# Mutating a nanobody against an acyl carrier protein

The target is an acyl carrier protein from Actinomycetes: MSTQLTLDELKEFLARAVGEDESVDLDGDVLDTNLMDLGFDSLAIIDTTSRLERHFKIKIPESAAADIETPRHLLDLVNQQVALAGSTV

The starting nanobody, numbered sequentially along its chain, is: EVQLLESGGGEVQPGGSLRLSCAASGFTGTFIFMSWYRQAPGKQREWVSTIGSLGLSAYAESVKGRFTISRDNAKNTLYLQMSSLRAEDTAVYYCAATASREYTEGPSDEGFYDYWGQGTLVTVKP

All structures and binding effects described here come from computational prediction, and none has been measured.

## CDR1 and CDR3 along the target's C-terminal helix

The first candidate combines Phe33→Glu in the binder's CDR1 with Tyr103→Asn in CDR3. Phe33 rests against target Gln80, Ala83 and Leu84, while Tyr103 contacts target Gln4, Asn79, Gln80 and Ala83. The pair scores below the starting design, which remains the parent. No reliable pose emerges, though replacing aromatic rings with smaller polar groups plausibly removes useful packing.

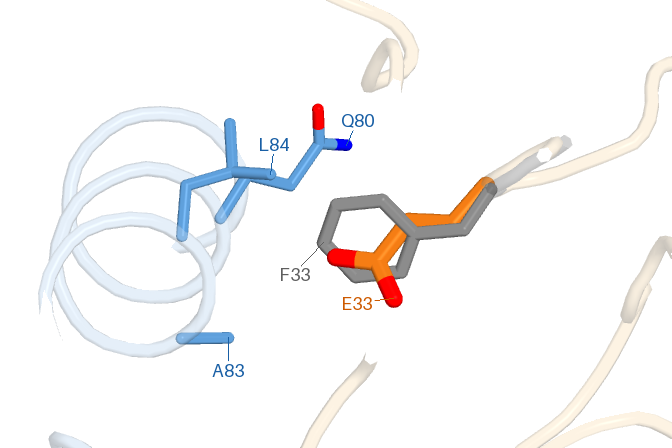
Phe33→Glu is overlaid on the parent's pose, with the old side chain gray, the new one orange, and target Gln80, Ala83 and Leu84 blue. These views use one predicted model apiece and draw its polar contacts as dashes; some don't hold up in repeat predictions, and the text doesn't count them.

Gly106→Leu changes a CDR3 residue that only grazes target Ser87. The mutation is computed to be favorable and is carried forward. Leucine settles against target Gly86, whose lack of a side chain may let a nonpolar group approach the helix closely. That seems to outweigh losing the backbone hydrogen bond from binder Tyr103 to target Gln4.

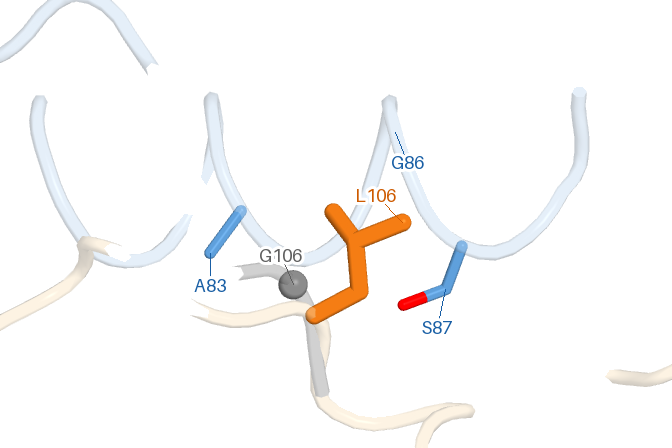
Gly106→Leu is shown with target Ala83, Gly86 and Ser87.

Phe33→His comes with Leu56→Ser in CDR2. The phenylalanine covers target Gln80, Ala83 and Leu84, and the leucine meets target Pro61, Leu77 and Gln81. The predicted loss is large, so the parent stays. The variant cannot be placed with confidence. Both mutations add polarity where nonpolar packing probably matters, and either could be responsible.

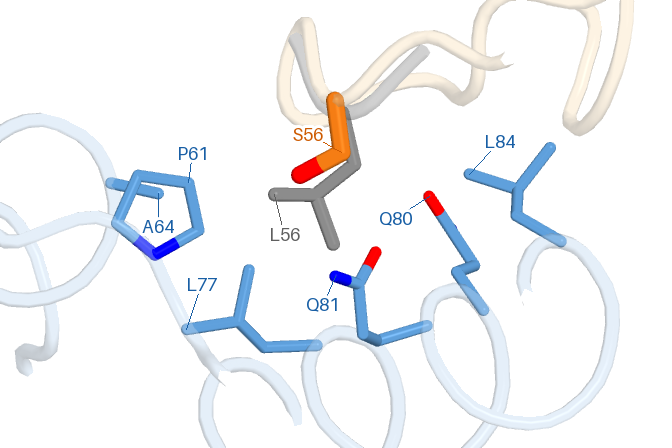
Leu56→Ser is overlaid on the parent's pose near target Pro61, Leu77 and Gln81.

Glu102→Asn alters a CDR3 residue that makes a backbone hydrogen bond to target Gln4. This candidate scores above the parent and replaces it. Asn102 hardly reaches Gln4, so the contacts do not explain the gain. Removing a negative charge may help against a target that is acidic overall.

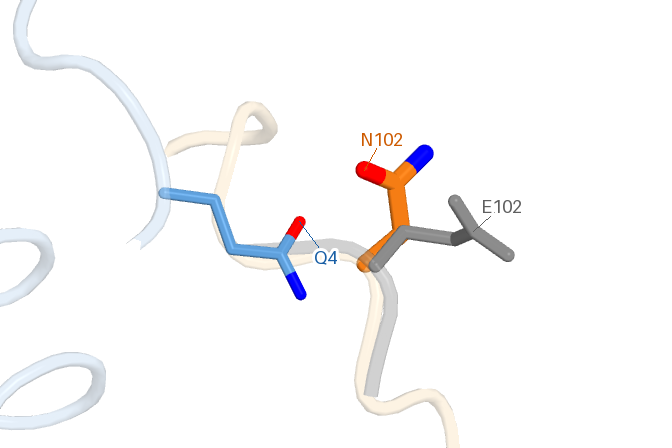
Glu102→Asn appears beside target Gln4.

## Around target Gln80 and Leu84

Gly52→Tyr in CDR2 is paired with Pro107→Tyr in CDR3. Gly52 brushes target Gln80, and Pro107 lies against target Ala83 and Leu84. The candidate scores far below the parent and is dropped. Its pose is uncertain. The rings may crowd the interface, or the loops may depend on the distinctive backbone geometry of glycine and proline.

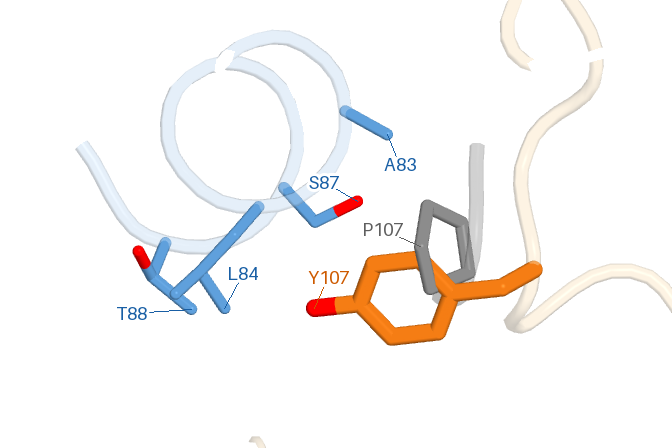
Pro107→Tyr is shown with target Ala83, Leu84, Ser87 and Thr88.

Phe33→Val and Leu56→Trp replace, respectively, the ring now over target Gln80 and Leu84 and the leucine against target Pro61, Leu77 and Gln81. Together they are computed to be strongly unfavorable, and neither is kept. Without a dependable pose, the explanation is tentative: valine may leave a gap, or tryptophan may overfill its site, even though both are hydrophobic.

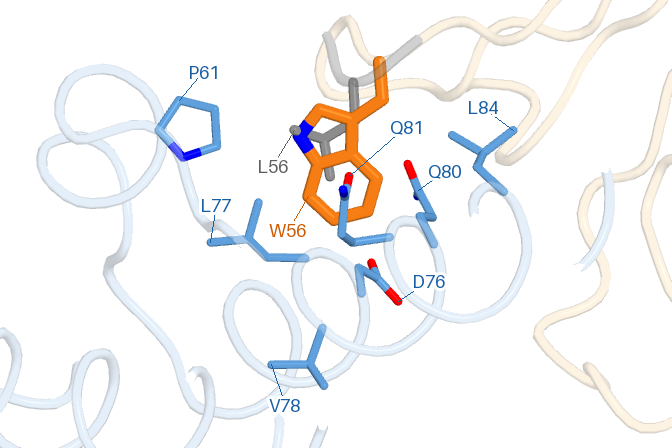
Leu56→Trp appears among target residues including Pro61, Leu77 and Gln81.

Ala58→Val enlarges a CDR2 side chain that touches target Leu84. The result is a predicted loss, so alanine stays. Valine keeps that contact and also reaches target Thr88, but added contact need not mean a better fit. Its branched shape may sit awkwardly where a methyl group suffices.

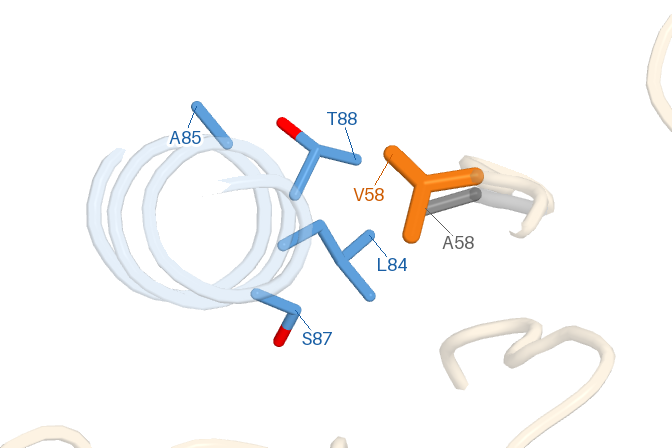
Ala58→Val is shown with target Leu84, Ala85, Ser87 and Thr88.

Ser53→Ala in CDR2 accompanies Tyr103→Gln. Both original residues hydrogen-bond to target Gln80. In this parent, Tyr103 also bonds to target Asp76 and lies against Gln4, Asn79 and Gln80. The candidate scores far below the parent and is discarded. Both new residues make only glancing contacts, and packing is lost between binder Arg101 and target Asp76 and between binder Pro107 and target Leu84. Disruption of the polar network is a likely cause, though the two effects cannot be separated.

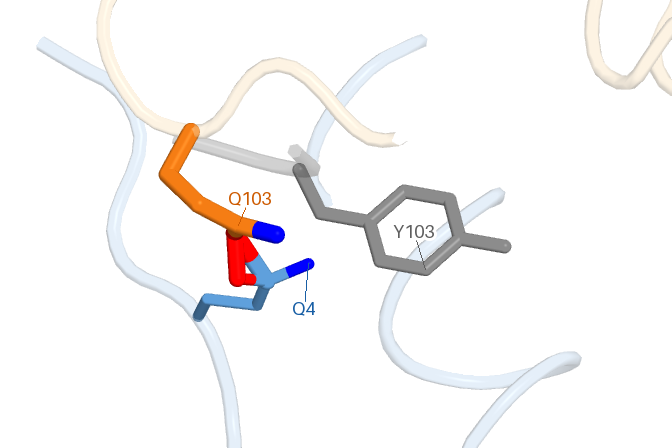
Tyr103→Gln is shown near target Gln4, with the parent overlaid on the new pose.

## The edge at target Gly86 to Thr88

Leu106→His changes the binder residue resting on target Gly86. It brings a large predicted loss, and leucine is retained. Histidine still meets Gly86, but binder Ser108 loses its backbone hydrogen bond to target Ser87. The flat, more polar ring may shift this stretch of CDR3.

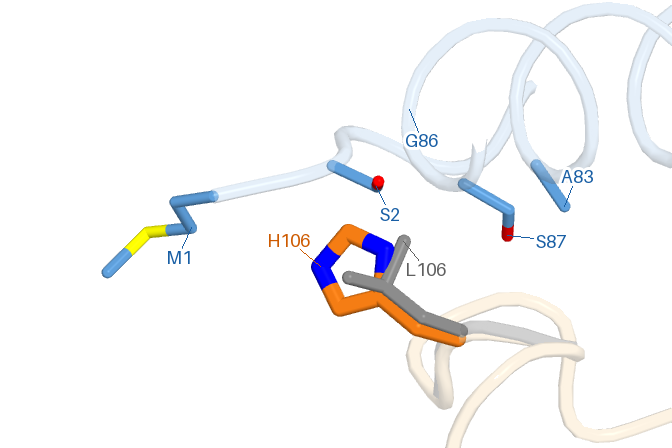
Leu106→His appears with target Met1, Ser2, Ala83, Gly86 and Ser87.

Gly52→Ser and Tyr59→Gln alter CDR2 residues that lightly touch target Gln80 and Thr88, respectively. The candidate scores about level with the parent, which stays. Ser52 gains packing and a hydrogen bond with Gln80, while Gln59 remains peripheral. However, binder Ser53 loses its backbone bond to Gln80, and binder Arg101 its packing against target Asp76, so the changes may cancel.

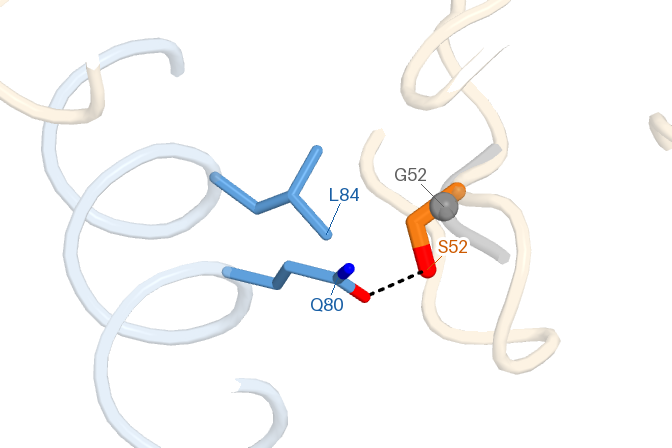
Gly52→Ser is shown with target Gln80 and Leu84.

Ser108→Tyr replaces the CDR3 serine that sits against target Ser87 and forms a backbone hydrogen bond with it. The mutation is computed to be unfavorable and is not kept. Tyrosine instead contacts target Leu84 and bonds to its backbone, while binder Trp47 and Leu106 lose their packing against target Ser87 and Gly86, respectively. The larger residue probably displaces its neighbors.

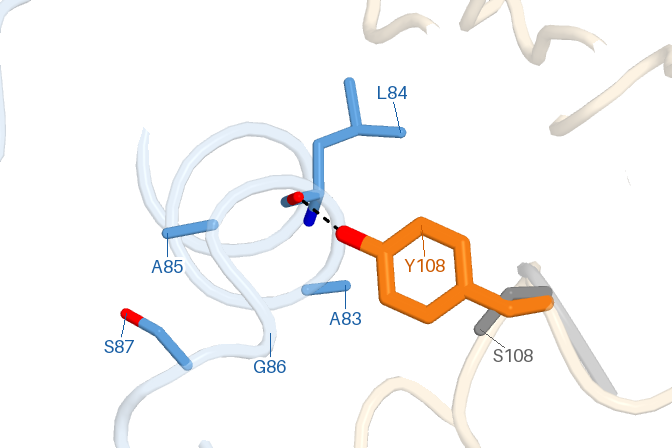
Ser108→Tyr appears beside target Ala83 through Ser87.

Thr104→Arg is combined with Leu106→His. Binder Thr104 skims target Met1 and Gln4, and Leu106 covers target Gly86. This pair scores far below the parent and is set aside. Arg104 hydrogen-bonds to Gln4, and His106 to the backbone of target Gly86 and Ser87, yet binder Ser108 loses both its bond and its packing with Ser87. Histidine alone breaks the same bond, suggesting that the new polar contacts cannot repay that disturbance.

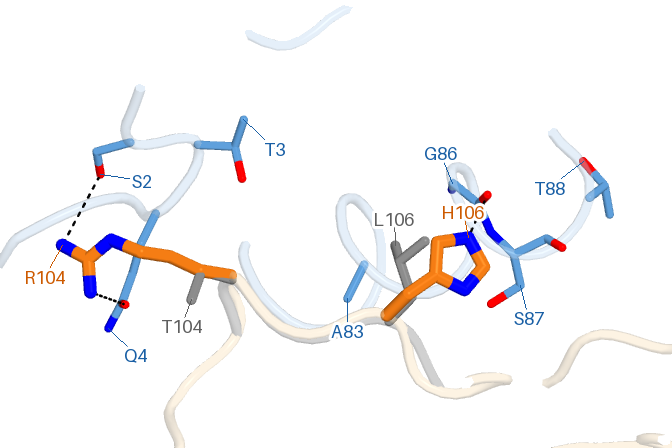
Thr104→Arg and Leu106→His are shown with target residues including Gln4, Gly86 and Ser87.

## The helix face at target Gln80 and Ala83

Ser53→Asn comes with Phe112→Leu in CDR3. Ser53 makes backbone and side-chain hydrogen bonds to target Gln80, whereas Phe112 has no persistent target contact. The pair yields a predicted gain and becomes the parent. Asn53 bonds to Gln80 without the backbone interaction, Leu112 stays off the interface, and binder Leu106 now also meets target Ala83. The longer amide may suit Gln80, but an indirect effect of Leu112 on the loop is also possible.

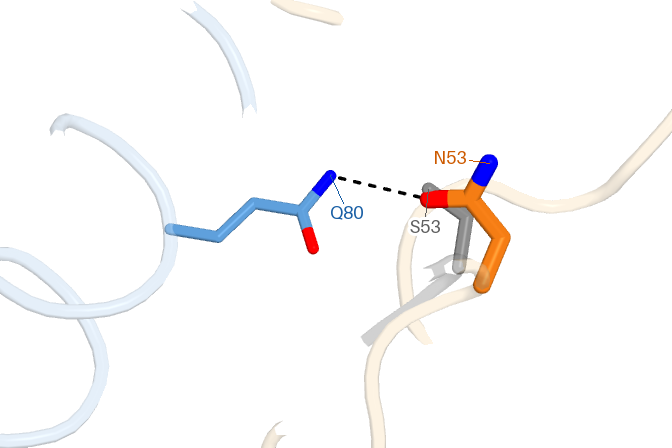
Ser53→Asn appears beside target Gln80.

Phe33→Gly removes the binder's ring from target Gln80 and Leu84. The candidate scores far below the parent, so phenylalanine remains. No trustworthy pose is found. Because this mutation stands alone, it shows that position 33 matters to the prediction, probably through the ring's packing, although glycine may also loosen CDR1.

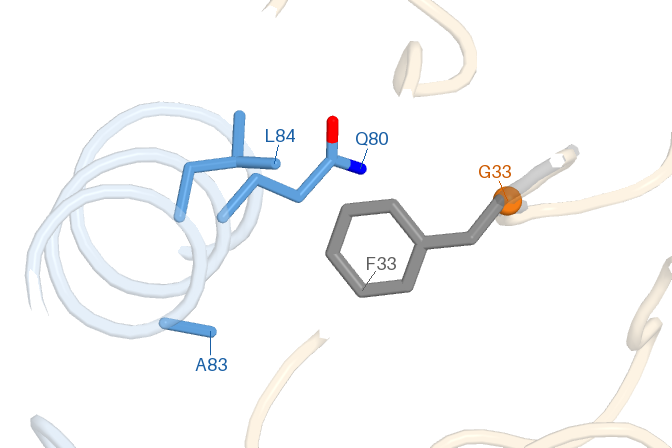
Phe33→Gly is overlaid on the parent's pose with target Gln80, Ala83 and Leu84.

Asn53→Leu exchanges the binder amide bonded to target Gln80 for a nonpolar group of similar size. It is computed to be strongly unfavorable, and asparagine stays. Leu53 scarcely contacts Gln80, while binder Leu56 and Leu106 lose packing against target Gln80 and Ala83, respectively. Position 53 appears to need a hydrogen-bonding side chain, consistent with the earlier alanine candidate.

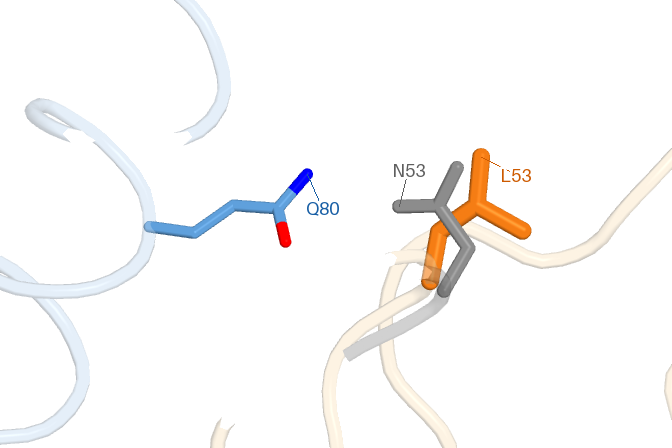
Asn53→Leu is shown with target Gln80.

Leu106→Gly restores the starting residue where the binder's leucine now covers target Ala83 and Gly86. The reversal gives a predicted loss and is not adopted. Glycine only grazes target Ala83 and Ser87. Binder Tyr103 and Pro107 pick up packing on those residues, but binder Trp47 loses target Thr88. Leucine's nonpolar bulk seems useful in this background too.

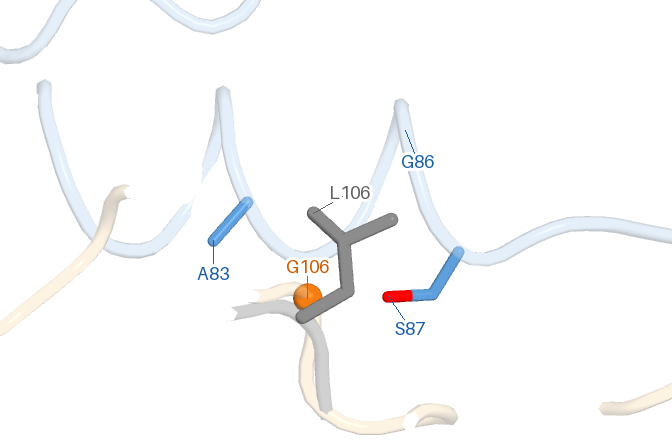
Leu106→Gly appears with target Ala83, Gly86 and Ser87.

## The flanks of CDR2

Leu54→Tyr is paired with Glu105→Ile in CDR3. Leu54 lies against target His73, Asp76 and Leu77, while Glu105 has no lasting target contact. The candidate scores above the parent and takes its place. Tyr54 keeps the same partners, and Ile105 makes no stable contact. Elsewhere, binder Leu56 reaches target Ala64, and binder Arg101 and Tyr103 gain backbone hydrogen bonds to target Gln4. Tyrosine may suit this partly polar patch, or removing another negative charge may help, but neither mutation is tested alone.

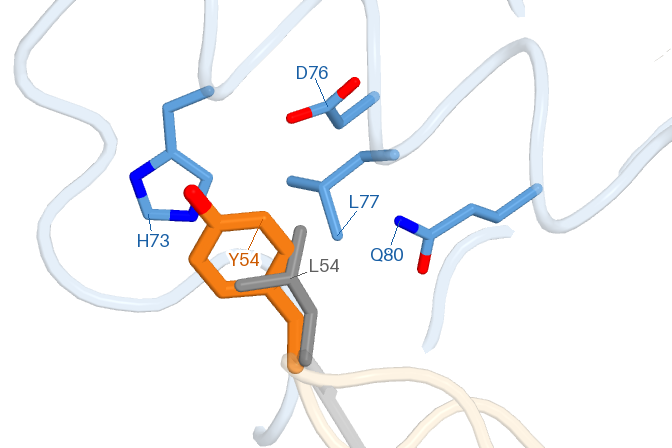
Leu54→Tyr is shown with target His73, Asp76, Leu77 and Gln80.

Tyr59→Arg changes a binder residue at the fringe of target Thr88. The prediction is essentially unchanged, and the parent is kept. Arginine is equally peripheral, which may explain the tolerance, even though binder Leu56 loses packing with target Gln80 and binder Ser108 loses a hydrogen bond to target Ser87.

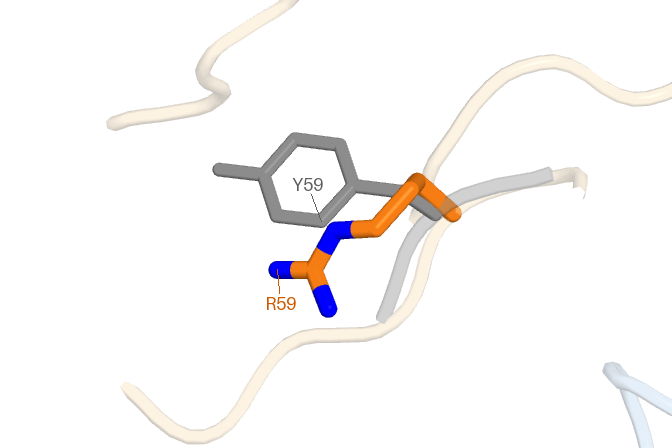
Tyr59→Arg is shown with no target residue near enough to draw.

## The whole interface

The best design carries Ser53→Asn, Leu54→Tyr, Glu102→Asn, Glu105→Ile, Gly106→Leu and Phe112→Leu. It scores far above the start, and its interface is predicted with confidence.

Its sequence is: EVQLLESGGGEVQPGGSLRLSCAASGFTGTFIFMSWYRQAPGKQREWVSTIGNYGLSAYAESVKGRFTISRDNAKNTLYLQMSSLRAEDTAVYYCAATASRNYTILPSDEGLYDYWGQGTLVTVKP

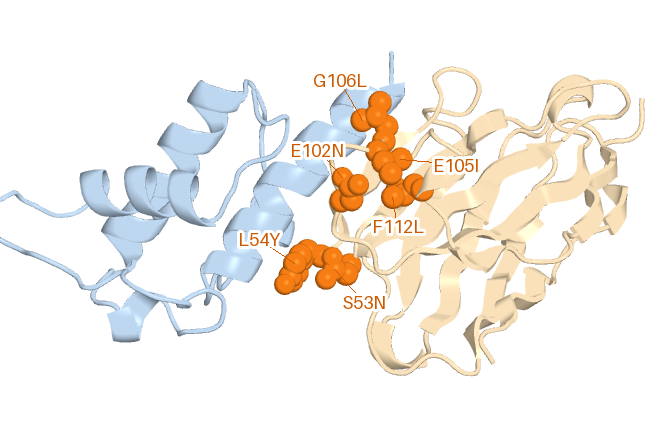
The final complex shows the target in pale blue and the binder in pale orange, with mutated side chains as orange spheres.

The predictions favor a binder that covers the target's helix from His73 to Thr88. Nonpolar packing comes from binder Phe33 over target Gln80 and Leu84, Leu56 beside target Pro61 and Leu77, and Leu106 and Pro107 around target Ala83. Binder Tyr54 is well accommodated beside target His73.

The favored polar contacts are a small hydrogen-bonding side chain at binder position 53 facing target Gln80, Tyr103 bonding to target Asp76 and Gln80, and a compact Ser108 against target Ser87. Binder Arg101 forms a salt bridge with target Asp76, although no candidate tests it. Removing glutamates from CDR3 accompanies predicted gains, and position 59 appears tolerant.

The predictions argue against removing the ring at binder position 33, making 53 nonpolar, placing histidine or glycine at 106, and adding bulk at 58 or 108. Large aromatics at 52, 56 and 107 are also suspect, though seen only in paired mutations. New hydrogen bonds tend to bring no predicted benefit when they displace existing ones to target Gln80 or Ser87.